# A nanobody against General stress protein 17M-like domain-containing protein

The target was General stress protein 17M-like domain-containing protein.

Target sequence: MSTYQNPNPQQTPIVAGVFQSENQAKVAVDELRKHNFAHDQIGVAIPEKSQVDSLSQDFMKLGVPQQQASYYESEFNSGHIVVSVRPDGREGEAEHILRDSGGYDQGEKKMGEEPPMKNEGER

Starting nanobody, numbered sequentially along the chain: EVQLVESGGGLVQPGGSLRLSCAASGFKFDGYPMSWVRQAPGKGLEWVATIIFSIDYTDYVDSVKGRFTISRDNAKKSLYLQMNSLRAEDTAVYYCAKHRIFAAGFDYRGQGTLVTVSS

All structures and binding outcomes here were computed predictions, and none was measured experimentally.

## CDR3 and CDR2 at the target's strands and helices

The first mutant, G31→S/A103→K, was predicted to bind far worse than the starting nanobody, which remained the parent sequence. G31 in CDR1 had no stable contact, whereas A103 in CDR3 had nestled against target Q41, I42 and S84 through R86. Lysine may have been too long for that space, but the mutant could not be placed reliably, and neither swap was tested alone.

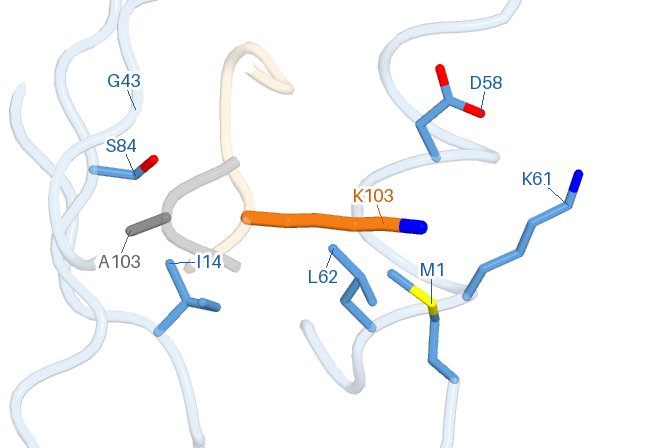
A103→K laid onto the earlier pose near target I14, G43, L62 and S84, with the old side chain gray, the new one orange and target residues blue. Throughout, dashed lines are the polar contacts of just the one model drawn; some don't hold up in repeat predictions, and the text doesn't count them.

F53→Q, in CDR2, left predicted binding about the same and was not kept. Neither side chain held a steady contact, which probably explained the tolerance, although binder I55 lost its packing against target A25.

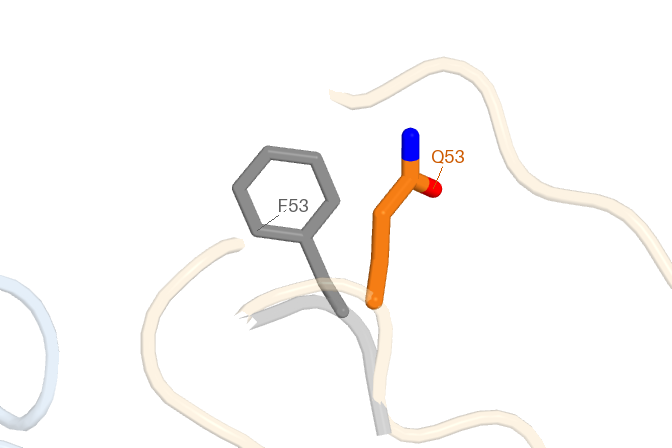
F53→Q, with no target residue close enough to draw.

The nearby swap I55→N also matched the parent sequence in silico and was set aside. Isoleucine had rested on target helix residues E22, A25 and K26, which asparagine did not engage. Binder F53 picked up target E22, K26 and I46, perhaps offsetting this and other lost contacts.

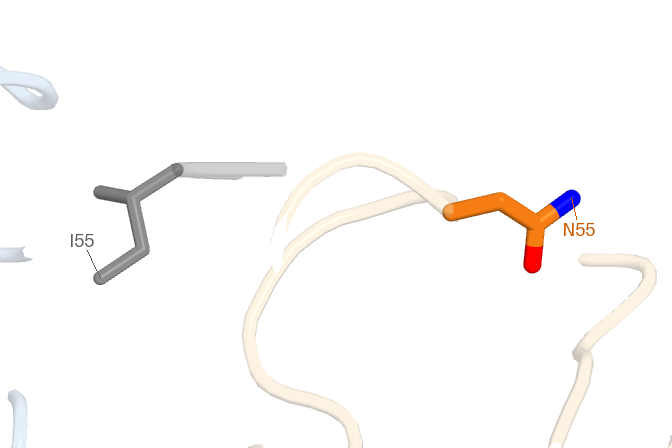
I55→N, with the old binder laid onto the new pose and no target residue near enough to show.

With D56→F, the nanobody was predicted to bind more tightly. Aspartate at this CDR2 position had offered only a backbone hydrogen bond to target K26. Phenylalanine lay across target A25, K26, V29, V44 and I46, suggesting that its ring covered a largely nonpolar patch between helix and strand. Binder F53 also gained target I46, K49 and S50, while its neighbors S54 and I55 lost contacts. This mutant became the parent sequence.

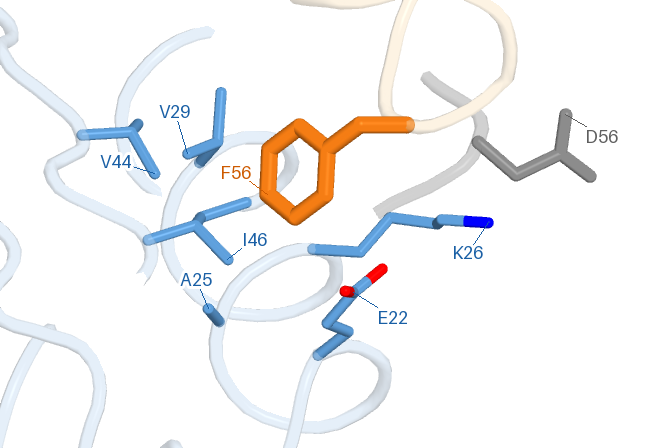
D56→F among target E22, A25, K26, V29, V44 and I46.

A103→I underperformed by a wide margin in silico and was discarded. Alanine's packing against target Q41, I42, V85 and R86 disappeared, as did its backbone hydrogen bond to target S84, and isoleucine met only target L62. The branched side chain probably kept this part of CDR3 from settling against the strands.

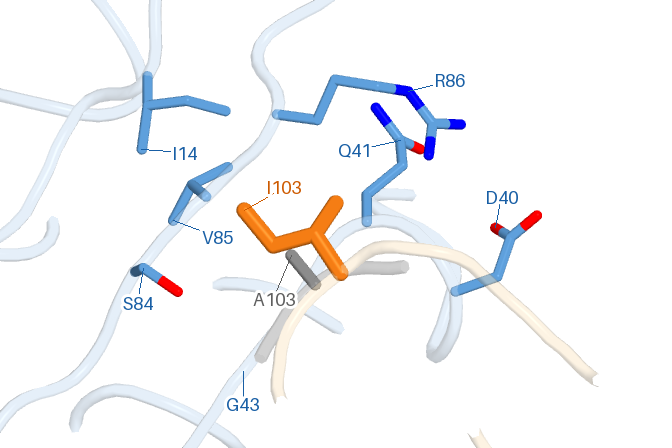
A103→I beside target Q41, S84, V85 and R86.

Weaker binding was predicted for H99→T, also in CDR3, so histidine stayed. Its ring had leaned on target H39, which the shorter threonine apparently could not reach. Binder F56 also lost contact with target V29.

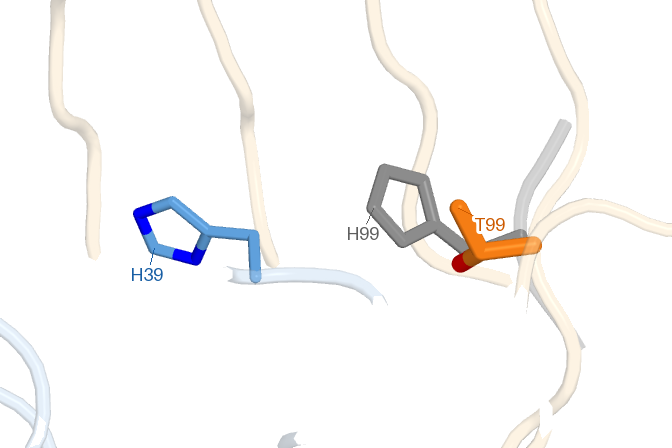
H99→T next to target H39.

The CDR2 swap S54→T outperformed the parent sequence in silico and was carried forward. Neither serine nor threonine touched the target consistently, and binder I52 lost its packing on target V44, so the contacts did not explain the gain.

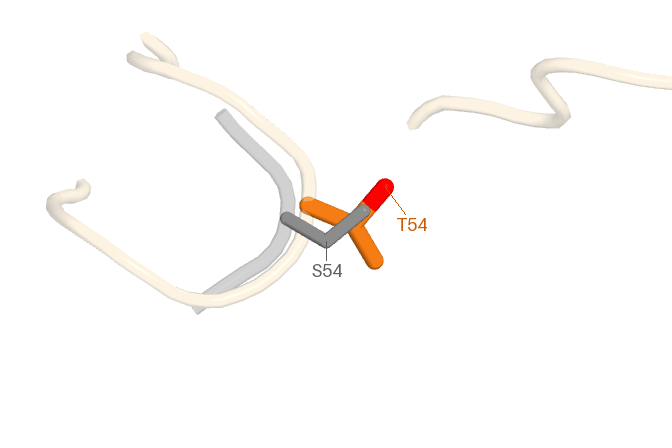
S54→T, with no target residue within drawing distance.

F102→L, in CDR3, was predicted to bind better and joined the parent sequence. Phenylalanine had contacted target A45, V52, L55, D58 and F59. Leucine gave up target A45 and V52, kept the others and added target L62. The smaller, still hydrophobic side chain may have fitted this helix face more comfortably.

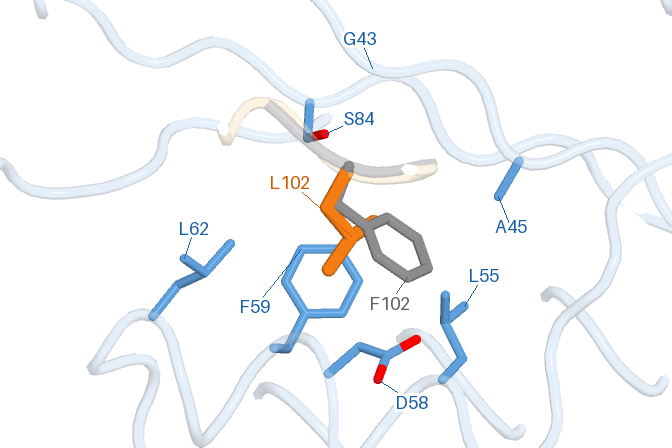
F102→L with target A45, L55, D58, F59 and L62.

## The surface around target V44 and its neighboring helices

I52→Y, in CDR2, made no appreciable difference to predicted binding and was not adopted. Tyrosine preserved the contact with target V44 and added packing and a hydrogen bond to target H39. The new bond may only have repaid the cost of removing water from the polar groups.

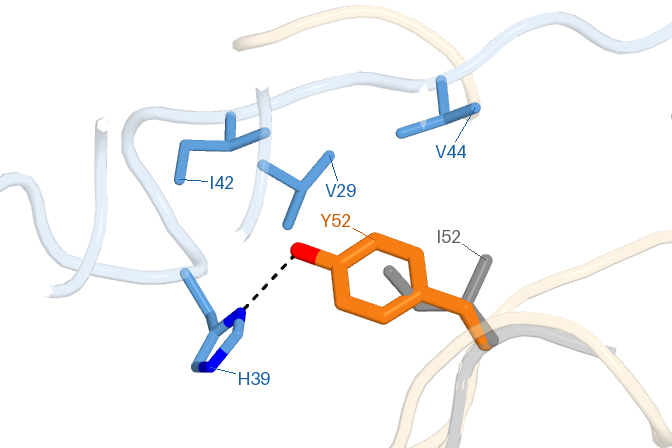
I52→Y near target V29, H39, I42 and V44.

The CDR3 mutant I101→P was predicted to bind more weakly and was dropped. Isoleucine had packed against target A45, S50 and V52 while its backbone hydrogen-bonded to that of target V44. Proline merely grazed target D58. It lacks an amide hydrogen and restricts the backbone, and either property could have disturbed this arrangement.

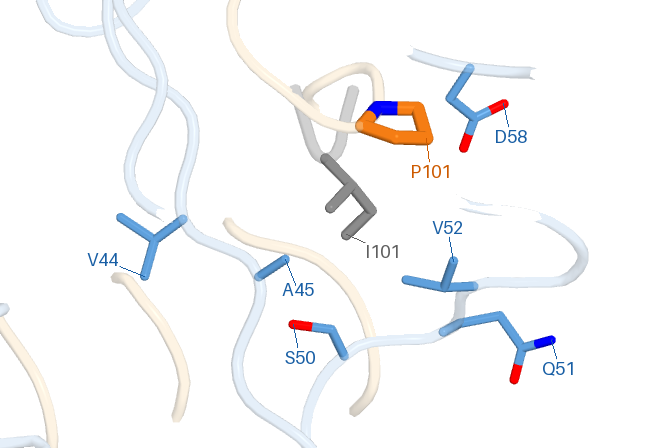
I101→P with target V44, A45, S50, V52 and D58.

For L102→K, predicted binding was far worse, and leucine was retained. Lysine formed a salt bridge with target D58 and still touched target F59, but lost target L55 and L62. Contacts from binder G31, F53 and F56 were lost too. An ion pair seemed a poor substitute for nonpolar packing on this helix.

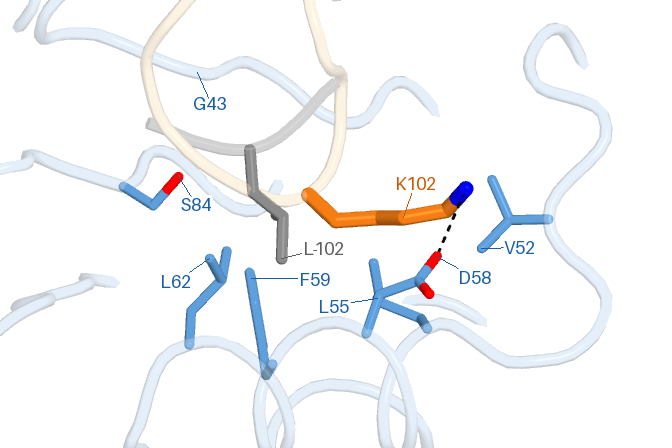
L102→K beside target L55, D58, F59 and L62.

The CDR2 double mutant I52→Y/Y57→I greatly underperformed in silico and was rejected. Y52 touched target V29 and V44. At position 57, isoleucine kept target K26 and V29 but lost tyrosine's packing on target D30 and H39 and its hydrogen bond to that aspartate. Because I52→Y alone had been neutral in the same parent sequence, the loss probably came from Y57→I or from the way the swaps interacted.

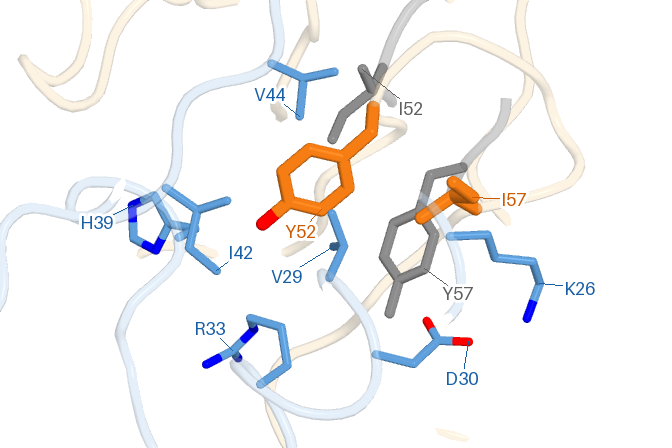
I52→Y/Y57→I among target K26, V29, D30, H39 and V44.

## The target loops at H39 and Q51 and their surroundings

D30→S/G105→E was predicted to bind more tightly and became the parent sequence. Binder position 30, in CDR1, only brushed target K49 before and after. In CDR3, G105 had shared a backbone hydrogen bond with target D40, whereas glutamate lightly touched target D40 and R86. Backbone pairing also shifted, from binder I101 with target V44 to binder A103 with target I42, and A103 lost some packing. This rearrangement or attraction to the arginine might have helped, but this mutant alone could not separate the swaps.

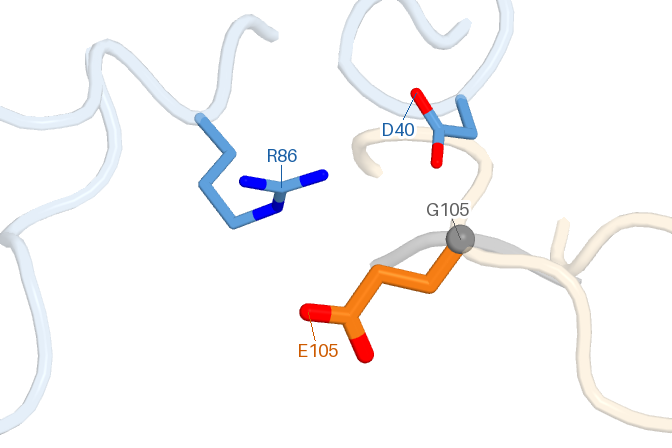
G105→E near target D40 and R86.

H99→L/A104→G, both in CDR3, underperformed the new parent sequence in silico and was not kept. Leucine only skimmed target H39 and D40, against which histidine had packed. Glycine replaced alanine's faint contacts with a backbone hydrogen bond to target I42, while binder A103 lost its own bond there and binder I101 regained its bond to target V44. Losing histidine was a plausible cause, given H99→T, but glycine could also have contributed.

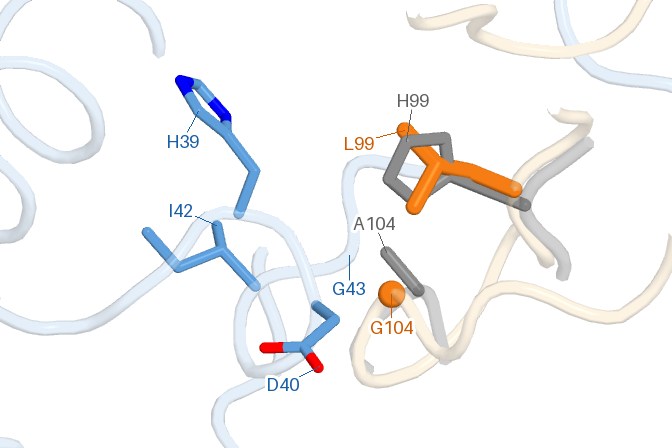
H99→L/A104→G with target H39, D40, I42 and G43.

The binder reversion S30→D left predicted binding essentially unchanged, and serine stayed. Either residue made only glancing contact with target K49. Since this mutant retained E105, it indicated that G105→E had supplied the earlier gain.

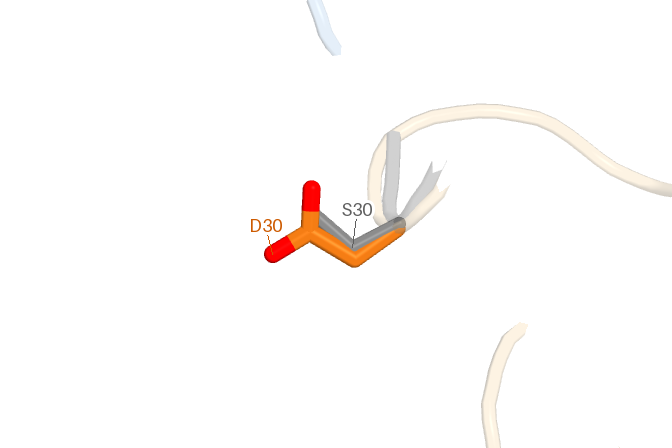
S30→D, with no target residue close enough to appear.

Worse binding was predicted for the CDR2 pair T50→I/F56→I, which was discarded. Position 50 touched target H39 with either side chain, but the broad footprint of F56 shrank to a slight contact with target K26. Binder Y57 also lost packing on target D30, and binder H99 on target H39. Removal of the ring was a plausible explanation, although neither swap was isolated.

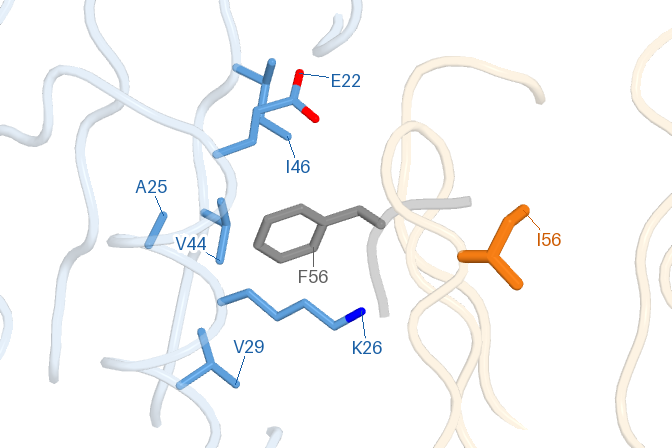
F56→I among target E22, A25, K26, V29, V44 and I46.

A103→D performed on a par with the parent sequence in silico, and alanine was retained. Aspartate touched target L62, giving up the hydrogen bonds to target I42 and S84 and the packing on target R86. Meanwhile, binder L102 gained a backbone hydrogen bond to target S84, and binder I52 and I101 renewed their contacts with target V44. These gains may have compensated, as nothing evidently had for isoleucine in an earlier parent sequence. Size alone therefore did not explain position 103.

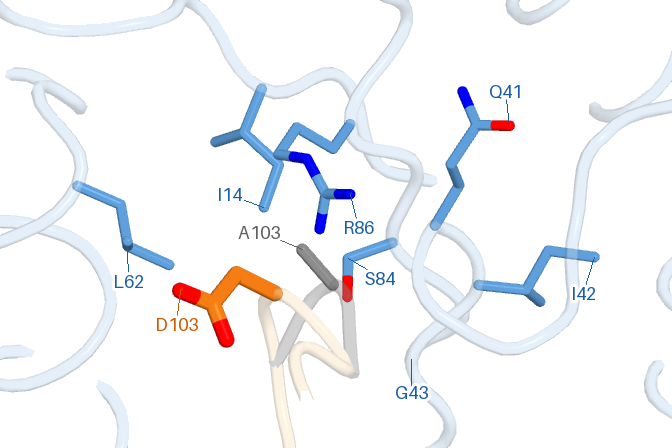
A103→D near target I42, L62, S84 and R86.

The CDR1 mutant Y32→Q was predicted to bind much more weakly and was rejected. Tyrosine had packed against target Q51, which glutamine scarcely reached. Binder I101 also lost target S50, and binder A103 lost its backbone bond to target I42, suggesting that the ring had helped to position CDR3 as well.

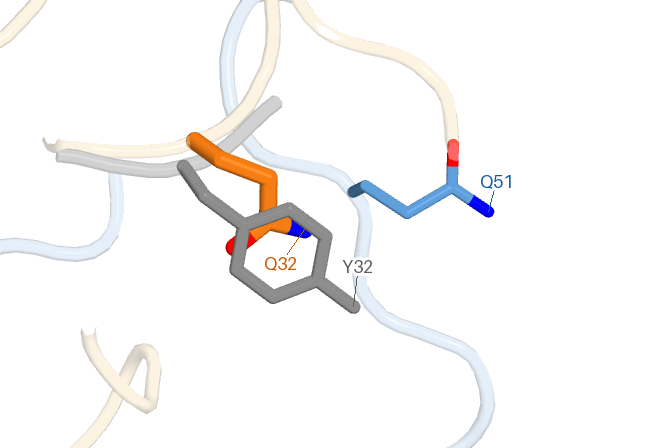
Y32→Q beside target Q51.

## The interface as a whole

The best design carried D30→S/S54→T/D56→F/F102→L/G105→E. It was predicted to bind far better than the starting nanobody, and its interface was modelled with confidence.

Final sequence: EVQLVESGGGLVQPGGSLRLSCAASGFKFSGYPMSWVRQAPGKGLEWVATIIFTIFYTDYVDSVKGRFTISRDNAKKSLYLQMNSLRAEDTAVYYCAKHRILAAEFDYRGQGTLVTVSS

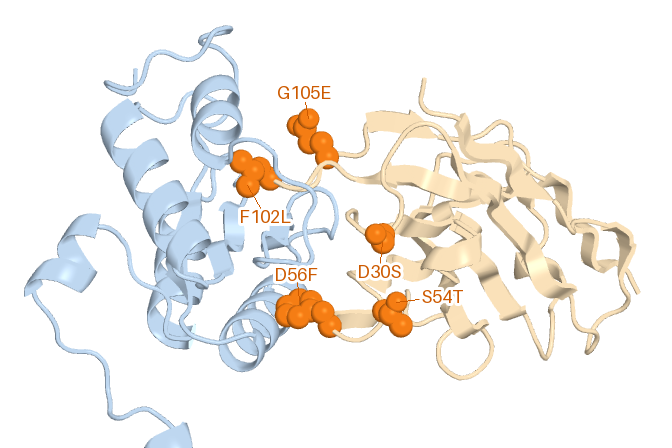
The whole final complex, with the target pale blue, the binder pale orange and side chains that differ from the start as orange spheres.

The predictions favored a binder that covered the target's nonpolar patches with well-fitted side chains: an aromatic ring at position 56 against target A25, V29, V44 and I46, and leucine at 102 against target L55, F59 and L62. Around these, they favored binder Y57 at target D30, binder H99 at target H39 and D40, binder Y32 at target Q51, and binder I101 at target A45, S50 and V52. Alanine at 103 allowed close backbone contact with the strands, although aspartate was tolerated. Binder E105 and T54 were preferred for less clear reasons. Binder W47 and D59 engaged target R33 and H39 in both the starting and final designs but were never varied.

The predictions disfavored lysine at 102, proline at 101, isoleucine at 103, and mutants that removed the rings at 32, 56, 57 or 99, some of which carried a second swap. An added hydrogen bond or salt bridge did not by itself ensure better predicted binding, especially when existing packing was lost.